Researcher: The target is an SHSP domain-containing protein from unclassified Planctomycetota, possibly a single domain of it: MTDIMHRVLHSSFSTGQKPPDWVPAVDISEMCDHWEVIVELAGVRHDDIEVYTENRHLTITGWRHDPSSPEKVRLHQMEIEQGQFRRRVLLPAGVDEDAITARYRDGLLRVRIPKH

The starting binder is a nanobody, numbered sequentially along its chain: QVQLVESGGGLVQAGGSLRLSCAVSGRSLINGIAGWFRQAPGKEREFVATIYMRDGSTLYADSVKGRFTISRDTAKNMVFLQMNSLKIEDTALYYCAVRQSLIPNFRFDPRRYHYWGQGTQVTVSS

The predicted pose of the binder on its target:
């Protein structure tokens, strides 16, 4: 069972929390001394991002505002997801949670997760 | 469980100084944002100062800039508020609060802080 599929089902039924409006794409890479989690958040403002750890999970949540002009008279196609987002990632064993860092630039949130 | 214990409050004359301390147990603050808030009787809780524990970056309310200094001791899991040039309007119950965050945003909003102490009273007399 994939992590994405399990998360979607559980967020709808088991948590009691409102499901997010969308779920950002994530890449997870492993290096010799750390893991890197890259979250695609194009158009999300820095102040609208929350990223934290709790109960062995990394949580990325926040809000993406409507990117379109308020002057529009008609929508012909609308594919860019907006509103509340949330992604949760189970932390691997053997990580140093106290040394986790994150930075946001160019619409990418990069989380560095050092190994012990 | 996370516990926050404030200390260092008391009675002081205007122009005087106090240093508040906040000891946090149950979770390391290294990935946290800590803050001081205050509430005078009949008023809403207001932001005073905040510090990002990892890099020491700080933010202050305009009413206390230049007079108050927030600082941290990450090894002891402690946060401090040095209050100089105290004014009668600084009289309030002072709270320590913490949240976990990997980036330093939403630091002034009390609704973003997950853990709170019971508060320590600061009373400034003329």
């Amino acid at each position: 069972m994939t992590d994405i599929m399990h998360r979607v089902l559980h967020s709808s039924f088991s948590t009691g929390q409102k499901p997010p409006d969308w779920v950002p794409a994530v890449d997870i890479s492993e290096m010799c001394d750390h893991w890197e989690v890259i979250v695609e958040l194009a158009g999300v403002r820095h102040d609208d991002i929350e990223v934290y750890t709790e109960n062995r999970h990394l949580t990325i949540t926040g809000w993406r505002h409507d990117p379109s002009s308020p002057e529009k008279v008609r929508l012909h196609q609308m594919e860019i997801e907006q509103g509340q987002f949330r992604r949760r990632v189970l932390l691997p064993a053997g990580v140093d949670e106290d040394a986790i860092t994150a930075r946001y630039r160019d619409g990418l949130l990069r989380v560095r997760i050092p190994k012990h | 469980q996370v516990q926050l214990v404030e200390s260092g409050g008391g009675l002081v004359q205007a122009g005087g100084s106090l240093r508040l301390s906040c000891a946090v147990s149950g979770r390391s603050l290294i990935n946290g944002i800590a803050g001081w808030f205050r509430q005078a009787p009949g008023k809403e809780r207001e932001f005073v100062a905040t510090i990002y524990m990892r890099d020491g970056s700080t933010l202050y309310a305009d009413s206390v800039k230049g007079r108050f200094t927030i600082s941290r001791d990450t090894a002891k899991n402690m946060v401090f508020l040095q209050m100089n040039s105290l004014k009668i309007e600084d009289t309030a119950l002072y709270y320590c609060a913490v949240r976990q965050s990997l980036i330093p945003n939403f630091r002034f909003d009390p609704r973003r802080y997950h853990y709170w102490g019971q508060g320590t009273q600061v009373t400034v007399s003329s």

Modeller: All structures and binding outcomes here are computational predictions, and none has been measured.

Researcher: The first mutant changes S to D at position 101 and L to Y at position 102, both in CDR3. S101 only grazes target V51, while L102 forms a backbone-to-backbone hydrogen bond with V51 and packs against target V51, Y52 and I100. What happens?

Modeller: Computed binding goes down, so the starting design remains the template. The mutant has no reliable docked position. A bulky tyrosine may fit this largely hydrophobic patch poorly, or the new negative charge may be unwelcome, but the two effects cannot be separated.

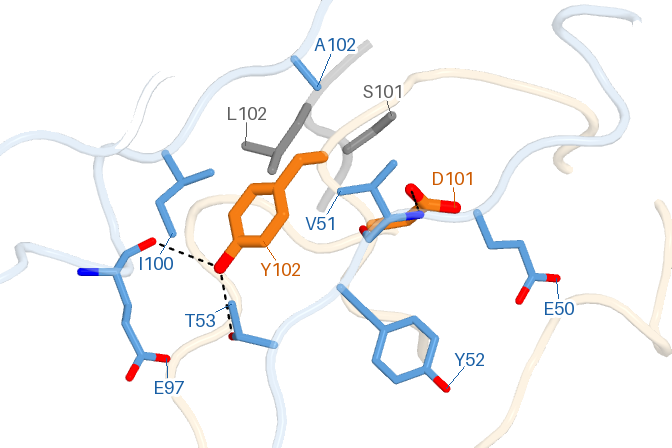
Binder substitutions S to D at position 101 and L to Y at position 102 near target V51, Y52 and I100, with old side chains gray, new ones orange and target residues blue. Each close-up shows one of several predicted models, with close polar atoms joined by dashes; a bond that most other predictions lack is treated as absent in the text.

Researcher: What about L to M at position 102 alone, at that same patch?

Modeller: It also lowers computed binding, and the placement is uncertain. Methionine is hydrophobic but unbranched and more flexible, so the patch probably favors leucine's shape as well as its greasiness.

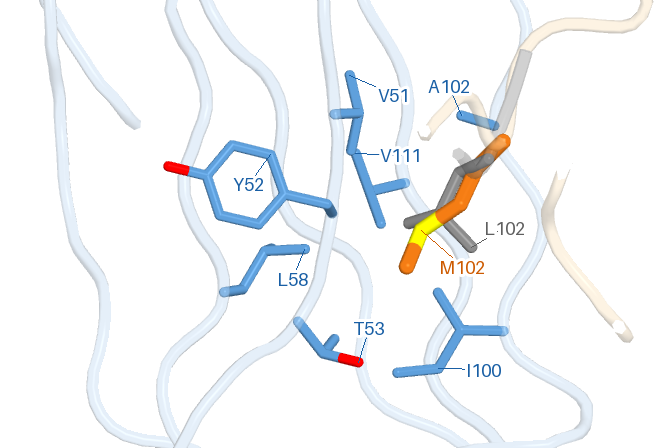
L to M at binder position 102, beside target V51, Y52 and I100.

Researcher: N105 in CDR3 hydrogen-bonds to the backbone of target H46 and I49. How does N to R at position 105 fare?

Modeller: Computed binding falls steeply, with no dependable model of the complex. Arginine can donate hydrogen bonds too, but it is probably too long to meet the backbone where asparagine's short amide does.

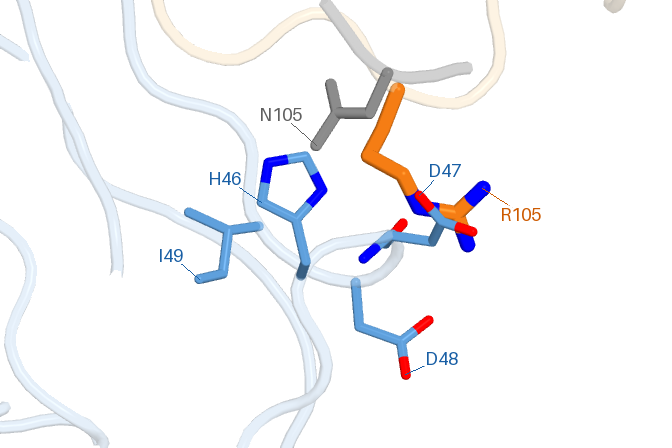
N to R at binder position 105, overlaid on the template's pose near target H46, D47 and I49.

Researcher: Take R to E at position 54 in CDR2 with I to G at position 103 in CDR3. R54 bonds to the backbone of target D98 and rests against T101. I103 packs against target I49, V51 and A102.

Modeller: Computed binding goes far down, and the docking is unresolved. Glutamate would bring negative charge near the target's acidic E97 and D98, while glycine removes a hydrophobic side chain and loosens the loop. Either could be responsible.

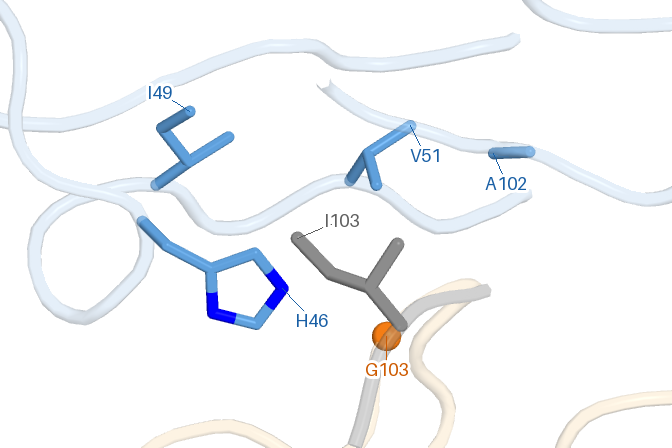
I to G at binder position 103, overlaid on the template's pose near target I49, V51 and A102.

Researcher: And R to N at position 99 with N to M at position 105? R99, in CDR3, just brushes target E50, and N105 makes those backbone bonds.

Modeller: There is a large drop in computed binding, again without a trustworthy pose. Methionine cannot reproduce the amide's hydrogen bonds, and losing a positive charge near E50 may add to the cost.

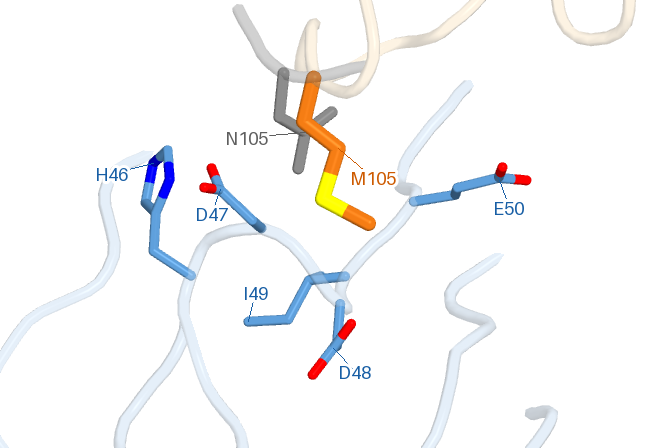
N to M at binder position 105, overlaid on the template's pose near target H46, I49 and E50.

Researcher: Suppose the only substitution is I to P at position 103, where isoleucine lies against target I49, V51 and A102.

Modeller: Computed binding drops sharply, and no convincing arrangement emerges. Proline has less reach and constrains the backbone. Together with the glycine mutant, this suggests that the site needs a substantial hydrophobic side chain, though both residues could also disturb the loop's shape.

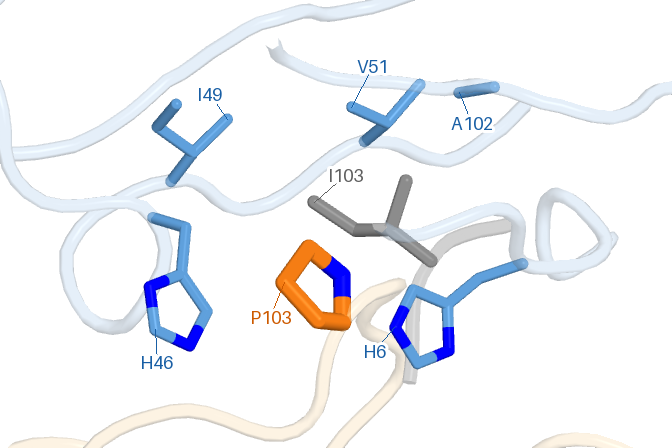
I to P at binder position 103, beside target H46, I49, V51 and A102.

Researcher: R112 in CDR3 forms a salt bridge with target E50. What does R to Q at position 112 do?

Modeller: It brings computed binding down and leaves the pose in doubt. Glutamine is polar but neutral, so the likely cost is the lost charge pairing.

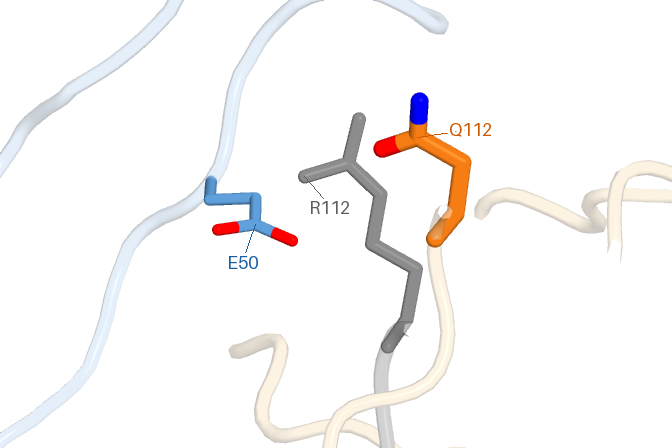
R to Q at binder position 112, beside target E50.

Researcher: How about N to L at position 105, replacing the amide that bonds to target H46 and I49?

Modeller: Computed binding declines, and the new contacts cannot be read with confidence. Leucine is close to asparagine in size and branching, but its side chain makes no hydrogen bonds, which suggests that shape alone is insufficient here.

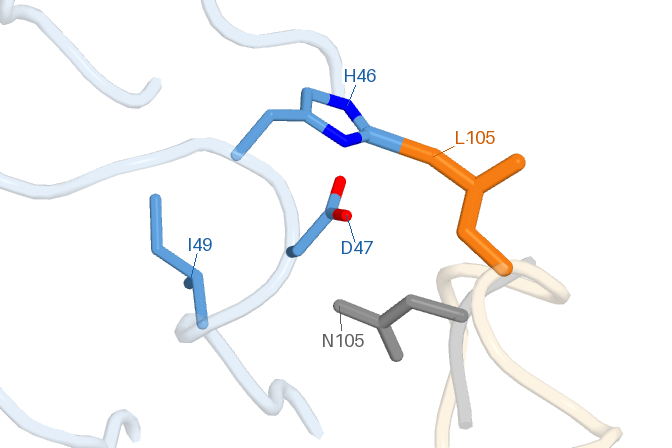
N to L at binder position 105, beside target H46, D47 and I49.

Researcher: Q100 in CDR3 has only slight contact with target Y52. What comes of Q to L at position 100?

Modeller: Computed binding goes up, and this mutant becomes the template. Binder L100 packs against target Y52 and E54. Elsewhere, binder N31 gains a hydrogen bond to the backbone of target I100, binder L102 reaches target A102, and binder I103 reaches target H46. Leucine plausibly suits the tyrosine ring better than a polar amide does, helping the whole loop settle.

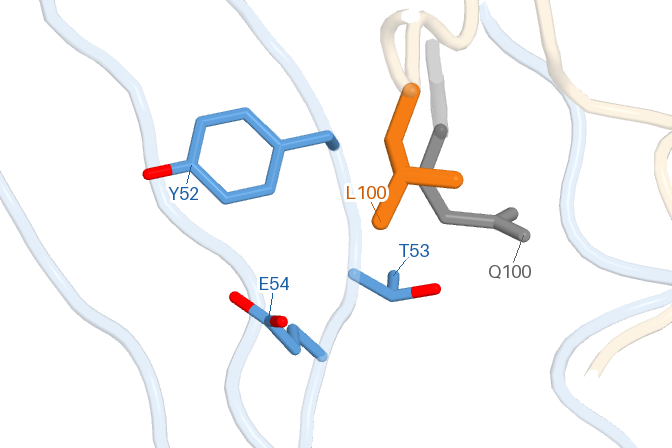
Q to L at binder position 100, beside target Y52, T53 and E54.

Researcher: On that template, consider R to S at position 107 in CDR3. The arginine hydrogen-bonds to the backbone of target D47.

Modeller: Computed binding rises, so the template now carries both L100 and S107. The serine has no persistent contact with the target, but binder R112 picks up a bond to the D47 backbone. Removing one long, charged side chain may give the other room to take over.

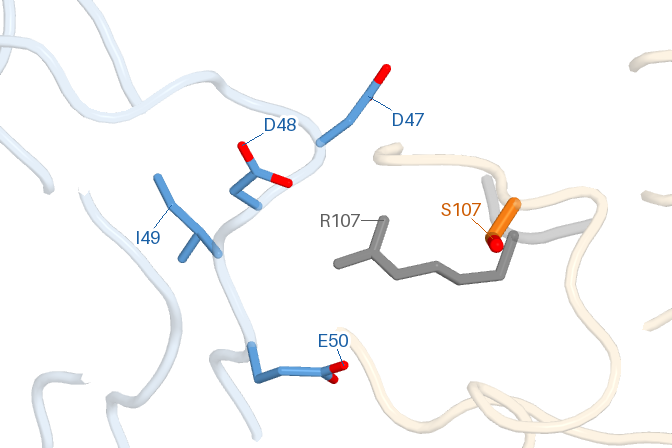
R to S at binder position 107, near target D47, I49 and E50.

Researcher: What if L to F at position 100 comes with L to I at position 102? L100 sits against target Y52. L102 has its backbone bond to target V51 and packs against V51, Y52, I100 and A102.

Modeller: Computed binding goes down a long way, and the template stays. F100 only skims target V51 and Y52. I102 keeps the backbone bond and most of the packing, but trades target Y52 for T101. Binder N31 loses its bond to target I100, and binder Y115 loses one to target E54. Weaker packing around Y52 may be the cause, though neither substitution can be singled out.

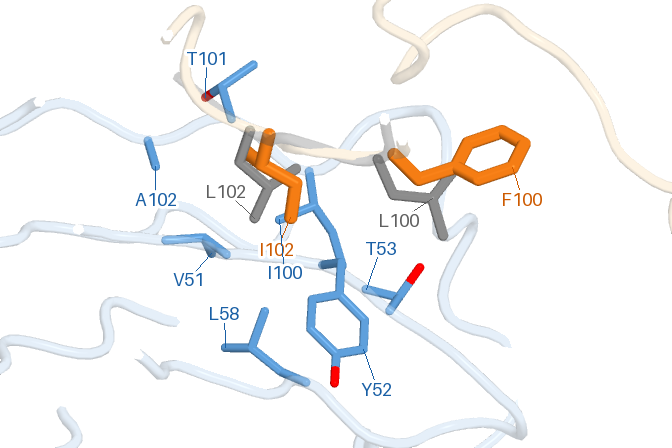
L to F at binder position 100 and L to I at position 102, near target V51, Y52, I100 and A102.

Researcher: In CDR1, S28 makes only glancing contact with target D98. How does S to V at position 28 compare?

Modeller: Computed binding is much lower. Valine packs against D98, and binder L100 adds contact with target E54, so the extra contacts do not explain the result. One possibility is that a nonpolar group shields the aspartate from water without offering a hydrogen bond, as serine's hydroxyl could.

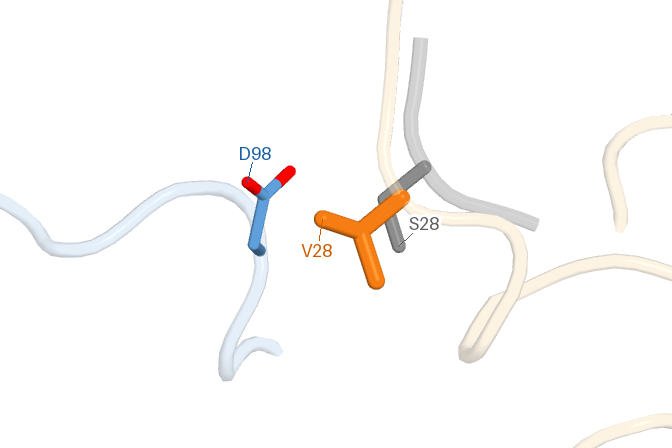
S to V at binder position 28, beside target D98.

Researcher: What does N to L at position 105 do in the current template? Here the asparagine packs against target H46 and bonds to the backbone of I49.

Modeller: Computed binding falls heavily, and the nanobody has no well-defined placement. Even with L100 and S107 present, the site appears to need its small polar side chain.

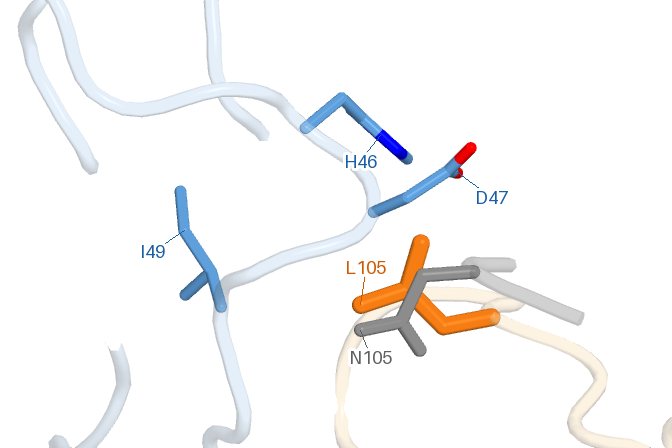
N to L at binder position 105, near target H46, D47 and I49.

Researcher: Another mutant pairs L to I at position 29 in CDR1 with F to L at position 106 in CDR3. L29 has no lasting target contact, and F106 only grazes target D47.

Modeller: Computed binding goes up, and both substitutions join the template. I29 still makes no lasting contact, and L106 still just grazes D47, so the contacts leave the gain unexplained. An effect on loop shape is possible, from either substitution or both.

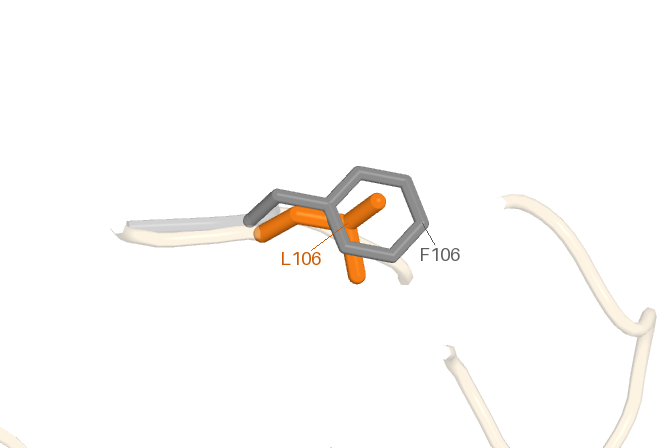
F to L at binder position 106, with no target residue close enough to be drawn.

Researcher: I30 in CDR1 packs against target D98. What about I to N at position 30?

Modeller: That sends computed binding far down, so the template is unchanged. N30 has no stable target contact. Binder S28 also loses the hydrogen bond it makes to D98 in this template, and binder L102 loses contact with target A102. Although a polar residue might seem a natural neighbor for aspartate, isoleucine's bulk probably helps hold CDR1 in place.

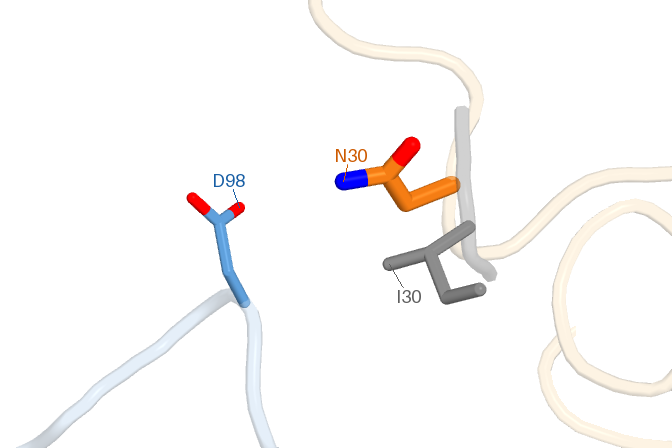
I to N at binder position 30, near target D98.

Researcher: Which design is best overall?

Modeller: The one combining L to I at position 29, Q to L at position 100, F to L at position 106 and R to S at position 107. Its computed binding is far above the starting design's, and its interface is confidently predicted.

Its sequence is: QVQLVESGGGLVQAGGSLRLSCAVSGRSIINGIAGWFRQAPGKEREFVATIYMRDGSTLYADSVKGRFTISRDTAKNMVFLQMNSLKIEDTALYYCAVRLSLIPNLSFDPRRYHYWGQGTQVTVSS

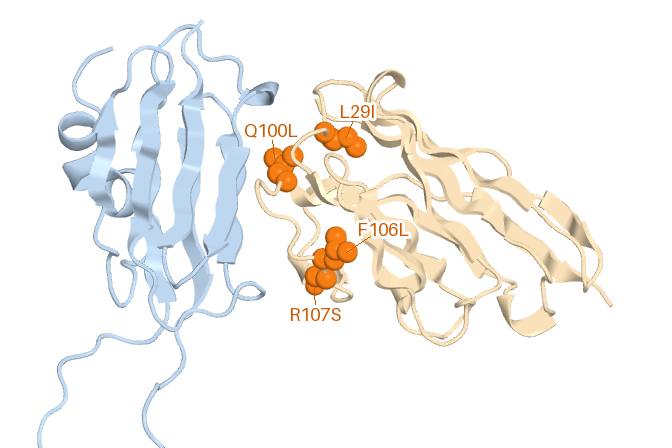
The whole final complex, with the target pale blue, the binder pale orange and the side chains that differ from the start as orange spheres.

Researcher: What does this target want from a binder?

Modeller: The predictions favor a CDR3 that makes a backbone bond to the target's strand at V51 and lays aliphatic side chains along it. That means leucine at binder position 100 against target Y52, leucine at 102 against target V51, Y52, I100 and A102, and isoleucine at 103 against target H46, I49, V51 and A102.

Around that core, they favor asparagine at binder position 105 for the backbone of target H46 and I49, and arginine at 112 for target E50 and the D47 backbone. At the target's helix around E97 and D98, they favor a small polar residue at binder position 28 and a hydrophobic one at 30. Binder N31 and R54 add bonds to the backbone there, while binder R27 and Y115 bond to target T53 and E54, though these four are not tested individually. Position 107 does better with serine than arginine.

The predictions argue against long or nonpolar residues at binder position 105, proline at 103, losing the charge at 112, valine at 28 and asparagine at 30. Even methionine is a poorer match at 102. Aromatics at 100 or 102 and glycine at 103 also look unfavorable, though each appears only alongside another substitution.